# Mutating an antibody against a DUF86 domain-containing protein

The target, a DUF86 domain-containing protein from Thermoproteaceae: MSVDKIRLFKLLAEVSRGIVLIEKILEKPLEALLKDDEAVYALRYAVIQVVEAAAQIGLALVRGRGPLPESYGEVFEAMGQLGILTGETAQYMRRFAGLRNLLVHRYWEVDDARLYRELKEGGLLFLKRFAEEVGEYVDKVV

The starting Fv, numbered sequentially along its heavy (H:) and light (L:) chains: VH: EVQLVQSGPELKKPGASVKVSCKASGYTFTNDPINWVRQAPGQGLEWMGWIPPSAGVPTYADDFKGRFVFSLDTSVSTAYLQISSLKAEDTAVYYCERDNKYDNWGQGTLVTVSS VL: DIQVTQSPSSLSASVGDRVTITCITSTDIEKDLNWYQQKPGKVPKLLISGASKLQPGVPSRFSGSGSGTDFTLTISSLQPEDVATYYCLQDNILPLTFGQGTKVEIK

Modelled complex:
């Protein structure tokens, strides 16, 4: 594998930093969050940043190992097929790719209460699992 | 061969509860989420939600928050749908499905709720 | 939630006809649209994933196209065994959303 390991660890650090920020924001009760525009914007941006960094990690790891992915969702699916991610984590990351597209392109349709609940109800866990599974893969292979 | 085998049909009265099982075989159960899909008689398909087996934390579509509960027993590779306080409009076929990138469906479980 | 509007709700065509079914989504879902076939009394069957990727064992008369918000399932030459209800599913963001279905019949 001719992947730049230093670049991968920097991207993983970006993912981890975003996860920590999301976790801190989710400590607020939902009703308090919805009244705090700064926290809402920070939550949305942290999710965008995490997915962007995760997609860059995936692009670097899947390059030359199958059909060229045409979307972030396809990047994460390829990571699952190659065993870099478990199928479960890969499918959850596909959902985050879709969410990122909504946050960037259709932000006026975003339901922040739903975003909060979905992150609390499993989303944050799978972002953490992404970082763990990639970290384990990179340590073993790269 | 991948199989999802669901429990048999149920006939219930309003107010009762039902628990539908979905036993998976032929793949590693904890690798892929399980979706639940409802189809009322003569109606279309409705995605109810999903449950990732290793995490065990379900996500429900809005119409299915409350009386509908997904659960798992990973020791026997089985997913469950429990419906409480049954209503007549809960009459439907309930499908389990291995993550929608695969074409692996349970055979469906008809739940009939009538007085 | 992403709304998926499928049309027509039903159609009747002759054997050999070209049949077109459309799904329009309320937001850009890239290519994350699946097409399912359900025959009476049967479980749904995945025909096409990723808008255009034909599943193994599905006859080549079925094809899918589109991206963004406008998607099409085409049956190039309708056969008697194609009598079924067809559903699209947006597979981009939770909650996942089915179209209302299109019942296809033979004249």
């Amino acid at each position: 594998m001719s992947v730049d390991k230093i670049r991968l660890f920097k991207l993983l650090a970006e993912v981890s930093r975003g996860i920590v920020l999301i976790e801190k924001i989710l400590e607020k009760p939902l009703e308090a969050l919805l009244k705090d525009d700064e926290a809402v914007y920070a939550l949305r941006y942290a999710v965008i940043q995490v997915v962007e960094a995760a997609a860059q990690i995936g692009l670097a790891l899947v390059r030359g190992r199958g059909p060229l992915p045409e979307s972030y969702g396809e990047v994460f699916e390829a990571m699952g097929q190659l065993g870099i991610l478990t199928g479960e984590t890969a499918q959850y990351m596909r959902r985050f790719a879709g969410l990122r597209n909504l946050l960037v392109h259709r932000y006026w349709e975003v339901d922040d209460a739903r975003l909060y609940r979905e992150l609390k109800e499993g989303g944050l866990l799978f972002l953490k699992r992404f970082a763990e599974e990639v970290g384990e893969y990179v340590d073993k292979v790269v | 061969e991948v199989q999802l085998v669901q429990s048999g049909p149920e006939l219930k009265k309003p107010g009762a509860s039902v628990k539908v099982s979905c036993k998976a075989s032929g793949y590693t159960f904890t690798n892929d989420p399980i979706n639940w899909v409802r189809q009322a008689p003569g109606q279309g398909l409705e995605w109810m939600g999903w449950i990732p087996p290793s995490a065990g934390v379900p996500t429900y579509a809005d119409d299915f928050k409350g009386r509908f509960v997904f659960s798992l027993d990973t020791s026997v590779s089985t997913a469950y749908l429990q419906i409480s306080s049954l209503k007549a409009e809960d009459t439907a076929v309930y499908y389990c499905e291995r993550d929608n990138k695969y074409d692996n469906w349970g055979q469906g479980t008809l739940v009939t709720v009538s007085s | 939630d992403i709304q998926v509007t499928q049309s027509p709700s039903s159609l009747s065509a002759s054997v050999g006809d070209r049949v077109t079914i459309t799904c329009i989504t309320s937001t850009d879902i890239e290519k994350d649209l699946n097409w399912y076939q359900q025959k009476p009394g049967k479980v749904p069957k995945l025909l096409i994933s990723g808008a255009s990727k034909l599943q193994p064992g599905v006859p080549s008369r079925f094809s899918g196209s589109g991206s963004g918000t406008d998607f099409t399932l085409t049956i190039s030459s309708l056969q008697p065994e194609d009598v079924a209800t067809y559903y699209c599913l947006q597979d981009n963001i939770l909650p996942l959303t089915f179209g209302q279905g299109t019942k296809v019949e033979i004249k």

Every structure and effect on binding here was a computed estimate, presumably reasonable but never measured.

## Trial 1

Glutamate in place of H:Asn31, together with alanine in place of H:Pro33, strengthened predicted binding. In CDR-H1, position 31 kept its backbone hydrogen bond with target Glu88. H:Pro33 had only grazed target Glu88 and Gln91, whereas alanine, which has the backbone NH that proline lacks, hydrogen-bonded to Gln91 through its main chain. The pose shifted and two framework salt bridges to target Arg114 disappeared. Neither mutation could be credited alone, and both entered the working design.

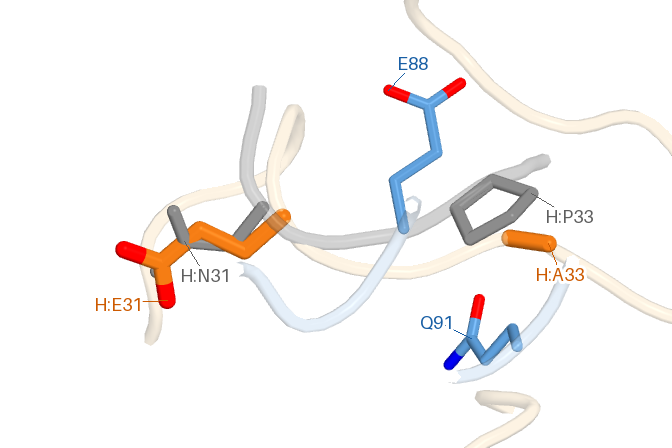
Glutamate at H:31 and alanine at H:33 near target Glu88 and Gln91, with old side chains gray, new ones orange and target residues blue. Only one of the repeated predictions is pictured each time, with dashes for its possible hydrogen bonds; the description keeps to bonds found in a majority of the models.

## Trial 2

With glycine in place of L:Asp32, predicted binding was stronger than for the working design. This CDR-L1 aspartate had formed a hydrogen bond to target Ser71 and a salt bridge with Arg94, but sat near the like-charged Glu74. Glycine made no lasting contact. The pose shifted, exchanging several heavy-chain contacts for new ones with target Gly87, Phe126 and Arg129. Relief of repulsion, or room to settle differently, may have outweighed the lost bonds. The glycine was kept.

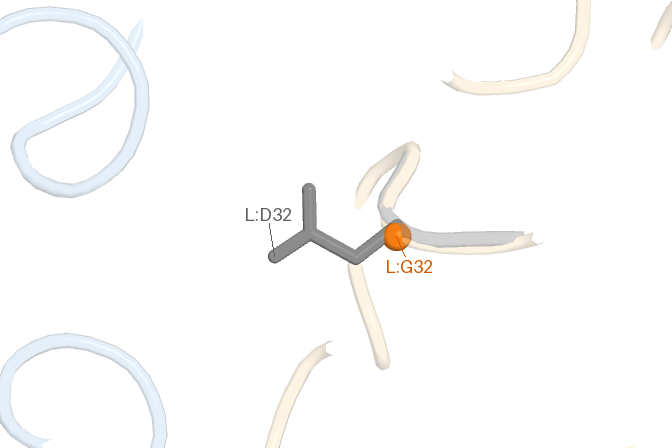
Glycine in place of L:Asp32, with the old binder laid onto the new pose.

## Trial 3

For leucine in place of H:Ala55, predicted affinity diminished. The CDR-H2 alanine had rested against target Phe126 and hydrogen-bonded to Glu88 through its backbone. Leucine reached Leu125 and Arg129 as well as Phe126, but lost that bond, and H:Ser54 lost its backbone bond to Arg129. The extra bulk probably displaced the loop, so alanine stayed.

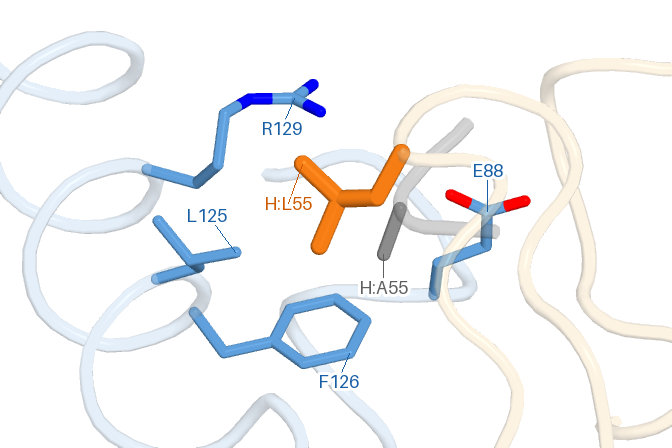
Leucine at H:55 with target Glu88, Leu125, Phe126 and Arg129.

## Trial 4

Asparagine in place of both H:Pro58 and H:Asp99 greatly weakened predicted binding. The proline had only brushed target Glu121, while the CDR-H3 aspartate had paired with Arg95. Neutral asparagine cannot form that salt bridge, and removing proline may have loosened CDR-H2. The variant had no reliable pose to test either idea, and was dropped.

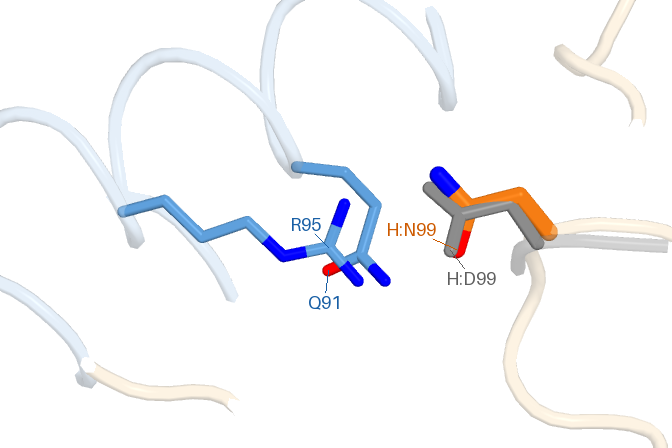
Asparagine at H:99 near target Gln91 and Arg95, laid onto the earlier design's pose.

## Trial 5

With serine in place of L:Glu30 and glycine in place of L:Ile93, predicted binding was far weaker. The glutamate had hydrogen-bonded to target Asn101, and the CDR-L3 isoleucine had lain against Gly98. The antibody adopted a different pose, with serine making no persistent contact and glycine just reaching target Ile6. Losing a hydrophobic anchor was a plausible but unisolated cause. Neither mutation was kept.

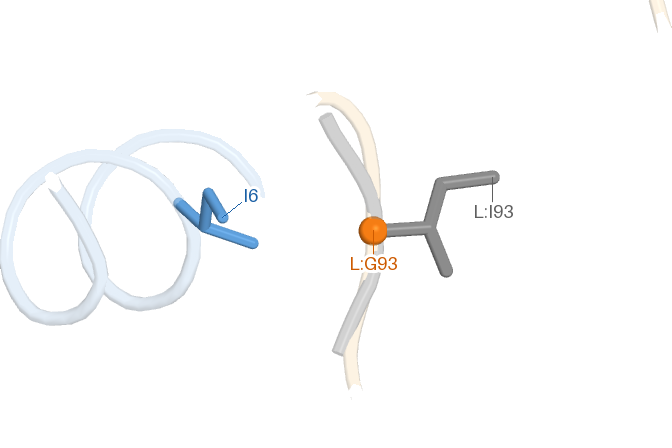
Glycine at L:93 near target Ile6, with the old binder laid onto the new pose.

## Trial 6

For arginine in place of H:Pro52 and alanine in place of H:Ser54, predicted affinity fell sharply. Arginine preserved the proline's packing against target Glu88 and Phe126, adding Tyr92 and a hydrogen bond to the Glu121 backbone. Alanine leaned on Phe126 but made none of serine's hydrogen bonds to Glu88 and Arg129. H:Glu31 and H:Ala55 also lost backbone bonds. The new contacts apparently could not replace this polar network, and the pair was discarded.

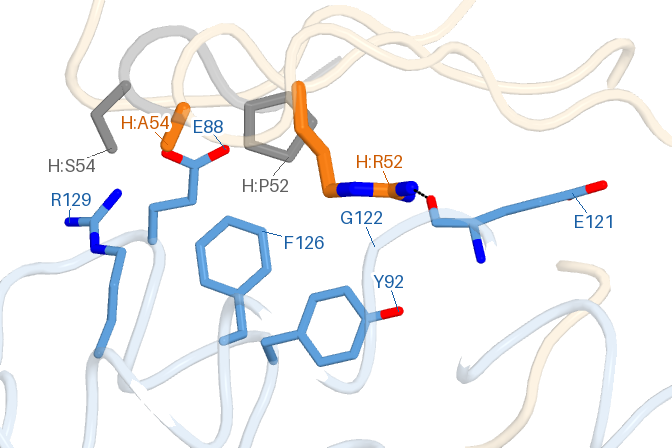
Arginine at H:52 and alanine at H:54 with target Glu88, Tyr92, Glu121, Phe126 and Arg129.

## Trial 7

Arginine in place of H:Pro52, now with phenylalanine in place of L:Leu94, greatly weakened predicted binding. Phenylalanine retained the leucine's contact with target Arg95 and added Glu118. Arginine again reached Tyr92 and Glu121, but left Glu88. Although H:Ser54 was unchanged, it lost backbone bonds, as did H:Ala55, suggesting that arginine distorted CDR-H2. The phenylalanine's own effect remained unknown, and both were dropped.

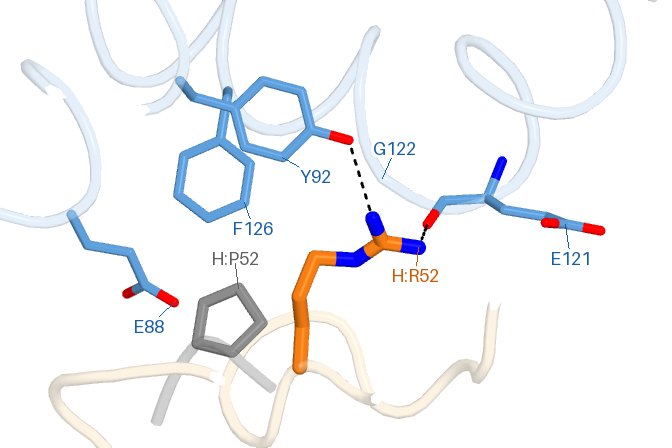
Arginine at H:52 with target Glu88, Tyr92, Glu121 and Phe126.

## Trial 8

With isoleucine in place of H:Thr30 and tyrosine in place of H:Trp50, predicted binding was much weaker. The threonine had scarcely met target Glu88, but the tryptophan had packed against Tyr92. A smaller, more polar ring might have covered that aromatic residue less well, though no dependable pose emerged to show it. The working design stood.

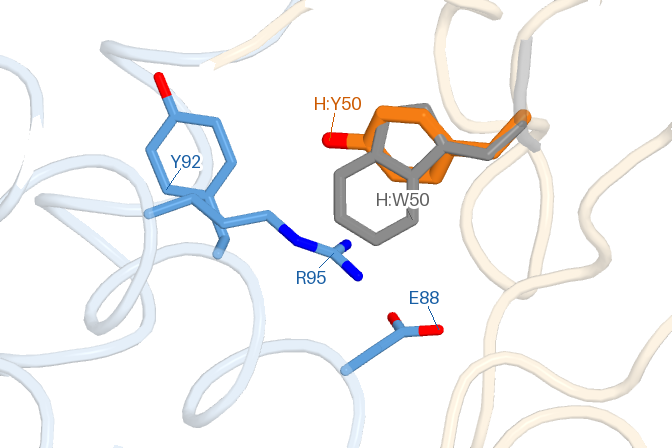
Tyrosine at H:50 near target Glu88, Tyr92 and Arg95, laid onto the earlier design's pose.

## Trial 9

For serine in place of H:Asp32 and leucine in place of H:Pro58, predicted affinity dropped steeply. The aspartate had only skimmed target Gly87 and Glu88, and the proline Glu121. Such light contacts did not explain the loss, and the variant could not be placed with confidence. Either residue may have supported its loop's shape, and both stayed.

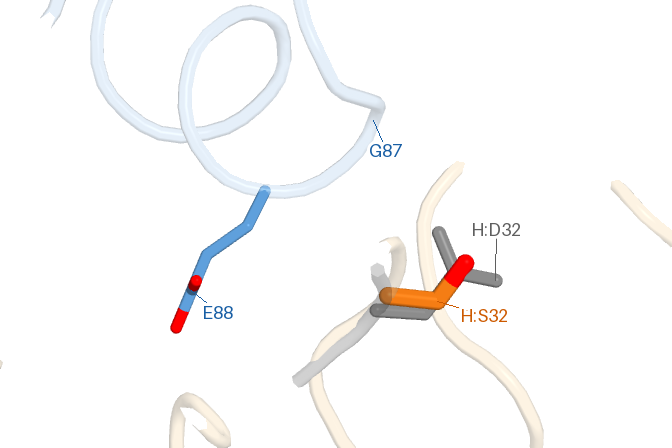
Serine at H:32 near target Gly87 and Glu88.

## Trial 10

Leucine in place of H:Asp32 greatly weakened predicted binding. It packed against target Gln91, and H:Ala33 and H:Trp50 regained contacts. However, the heavy-chain contacts with target Gly87, Phe126 and Arg129 gained in trial 2 were lost. This single mutation suggested that the aspartate helped position the heavy-chain loops despite hardly touching the target. Leucine was rejected.

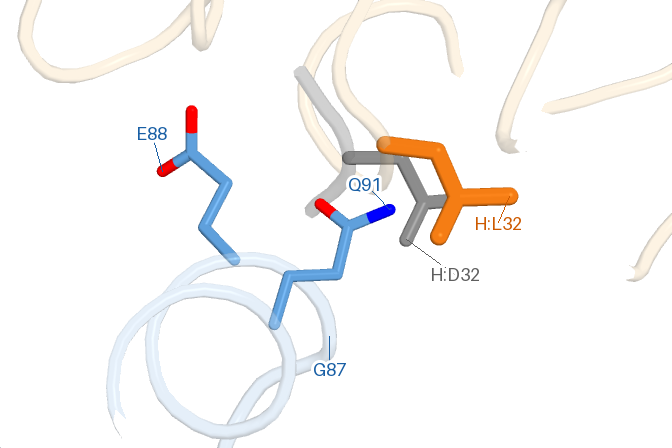
Leucine at H:32 with target Gly87, Glu88 and Gln91.

## Trial 11

With tyrosine in place of H:Thr30 and phenylalanine in place of H:Tyr102, predicted binding was far weaker, and the pose was uncertain. The threonine had been marginal to the interface, and the CDR-H3 tyrosine had made no regular target contact. The contacts offered no explanation, and neither mutation was retained.

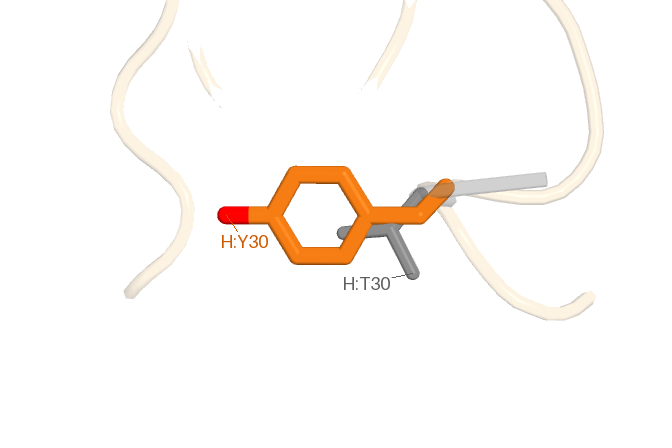
Tyrosine at H:30, laid onto the earlier design's pose.

## Trial 12

For glutamine in place of H:Ser54 and isoleucine in place of L:Pro95, predicted affinity improved. Glutamine made fewer hydrogen bonds than serine, but kept a backbone bond to target Glu88 and a side-chain bond to Arg129, while packing against Glu88. Its longer, still polar side chain may have suited this charged pair. In CDR-L3, isoleucine only grazed target Arg114, where proline had packed. Their separate effects were unresolved, and both joined the working design.

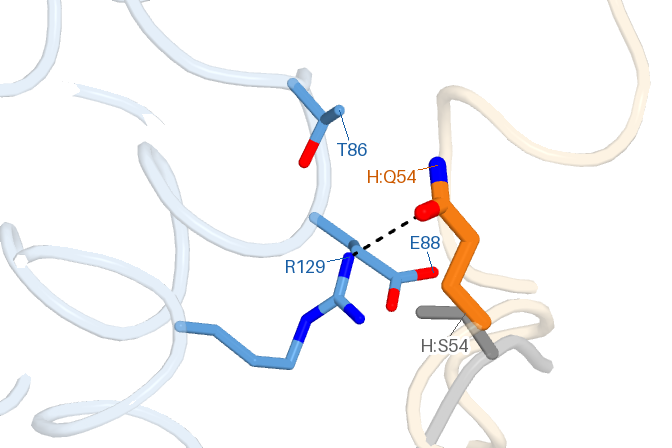
Glutamine at H:54 with target Thr86, Glu88 and Arg129.

## Trial 13

Threonine in place of H:Asp99, with valine in place of L:Ile93, greatly weakened predicted binding. The aspartate had paired with target Arg95, and the isoleucine now covered Gly98, Leu99 and Leu102. Threonine removed the charge and valine shortened the hydrophobic reach. Either could have mattered, but no trustworthy pose was found. Both were discarded.

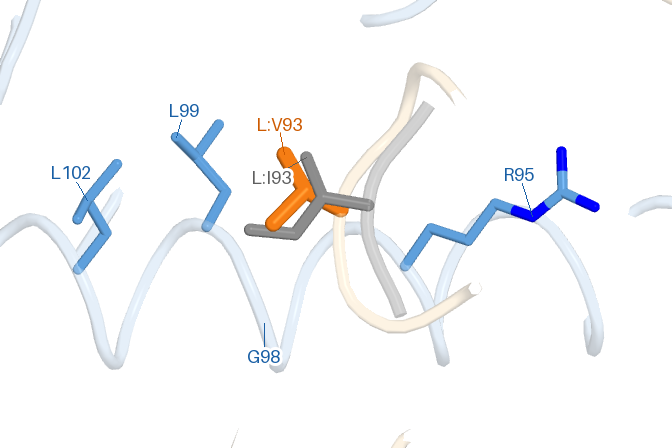
Valine at L:93 near target Arg95, Gly98, Leu99 and Leu102.

## Trial 14

With valine in place of H:Pro52 and proline restored in place of L:Ile95, predicted binding was much weaker. Valine kept the contacts with target Glu88 and Phe126 and added Tyr92, while position L:95 still only brushed Arg114. Contacts with target Gln91 appeared, but H:Gln54 lost its packing against Glu88 and H:Ala55 its backbone bond there. CDR-H2 again seemed disturbed, and the pair was dropped.

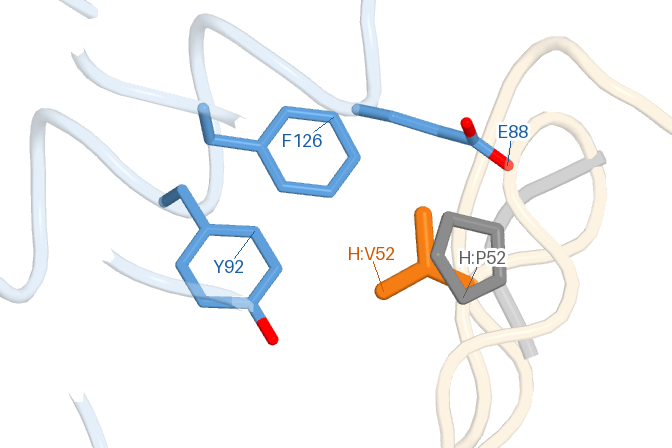
Valine at H:52 with target Glu88, Tyr92 and Phe126.

## Trial 15

For asparagine in place of H:Asp32 and glycine in place of L:Glu30, predicted affinity fell far below that of the working design. Asparagine skimmed target Gly87 and Glu88 as aspartate had, glycine lost the hydrogen bond to Asn101, and the pose shifted. Each mutation removed a negative charge, but their effects could not be separated. Neither was kept.

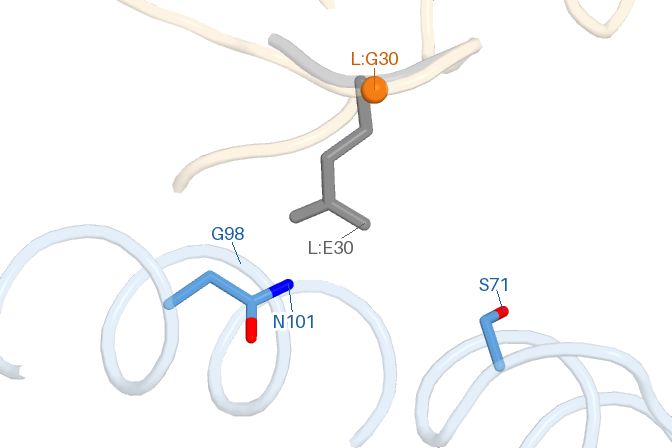
Glycine at L:30 near target Ser71, Gly98 and Asn101.

## Trial 16

Valine in place of H:Pro52, on its own, greatly weakened predicted binding and left no credible pose. This mutation was therefore sufficient for a large loss. Since arginine and valine had both packed against the target in earlier variants, proline probably offered something beyond its contacts with Glu88 and Phe126: a ring that constrained the CDR-H2 backbone. It stayed.

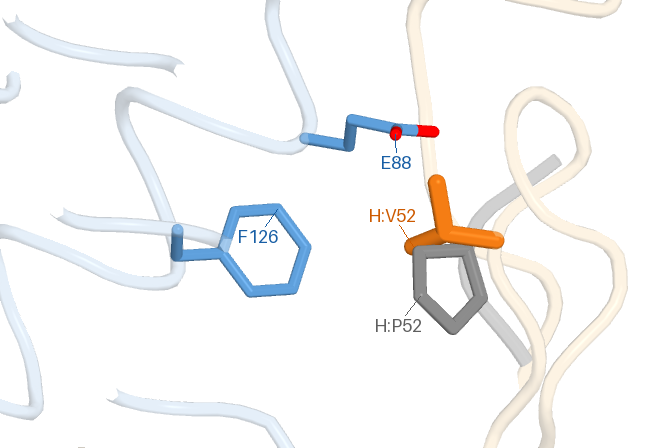
Valine at H:52 near target Glu88 and Phe126, laid onto the earlier design's pose.

## Trial 17

With aspartate in place of L:Glu30, predicted binding was about the same as for the working design. The shorter side chain barely reached target Asn101, while H:Asp99 gained a hydrogen bond to Gln91. The Asn101 bond thus appeared dispensable. The retained charge may have mattered more, although the serine and glycine variants had both carried second mutations. Glutamate remained.

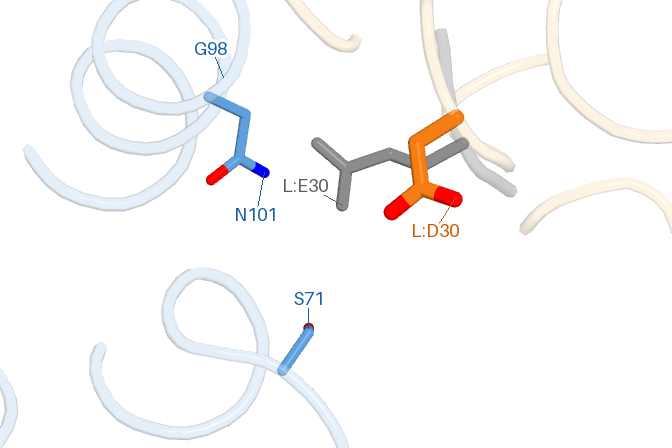
Aspartate at L:30 near target Ser71, Gly98 and Asn101.

## The final design

The best design came from trial 12 and carried H:Glu31, H:Ala33, H:Gln54, L:Gly32 and L:Ile95. Its interface was modelled with confidence, and its predicted binding was far stronger than at the start.

Final sequence: VH: EVQLVQSGPELKKPGASVKVSCKASGYTFTEDAINWVRQAPGQGLEWMGWIPPQAGVPTYADDFKGRFVFSLDTSVSTAYLQISSLKAEDTAVYYCERDNKYDNWGQGTLVTVSS VL: DIQVTQSPSSLSASVGDRVTITCITSTDIEKGLNWYQQKPGKVPKLLISGASKLQPGVPSRFSGSGSGTDFTLTISSLQPEDVATYYCLQDNILILTFGQGTKVEIK

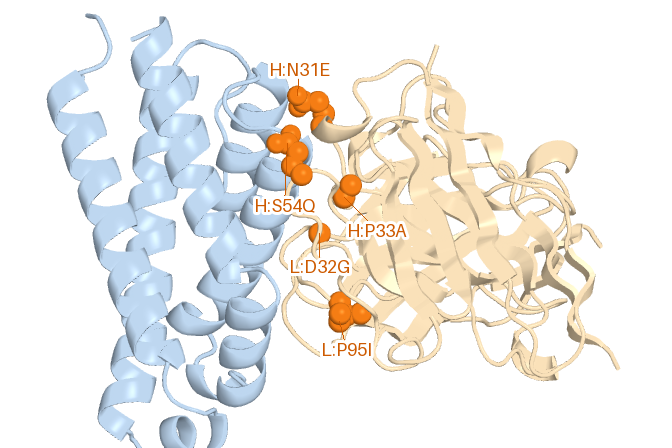
The final complex, with the target pale blue, the binder pale orange and side chains that differ from the start as orange spheres.

## What this target wanted

Around target Glu88, Phe126 and Arg129, the predictions favored a precisely shaped CDR-H2: proline at H:52, a polar hydrogen-bonding residue at H:54 and a small one at H:55. Beside it, H:Glu31 bound Gly87 and Glu88 through its backbone, and aspartate was preferred at H:32.

They also favored acidic partners for the target's arginines, with H:Asp99 at Arg95 and L:Asp91 at Arg94 and Arg95. Hydrophobic packing came from H:Trp50 on Tyr92, L:Ile93 on Gly98, Leu99 and Leu102, and L:Leu94 and L:Leu96 on Arg95. These preferences rested on modelled contacts and, at most, paired mutations. Either acidic residue served at L:30.

The predictions argued against aspartate at L:32 near target Glu74, extra bulk at H:55 and replacing H:Pro52. Added packing repeatedly accompanied weaker predicted binding when it came at the cost of CDR-H2's backbone hydrogen bonds.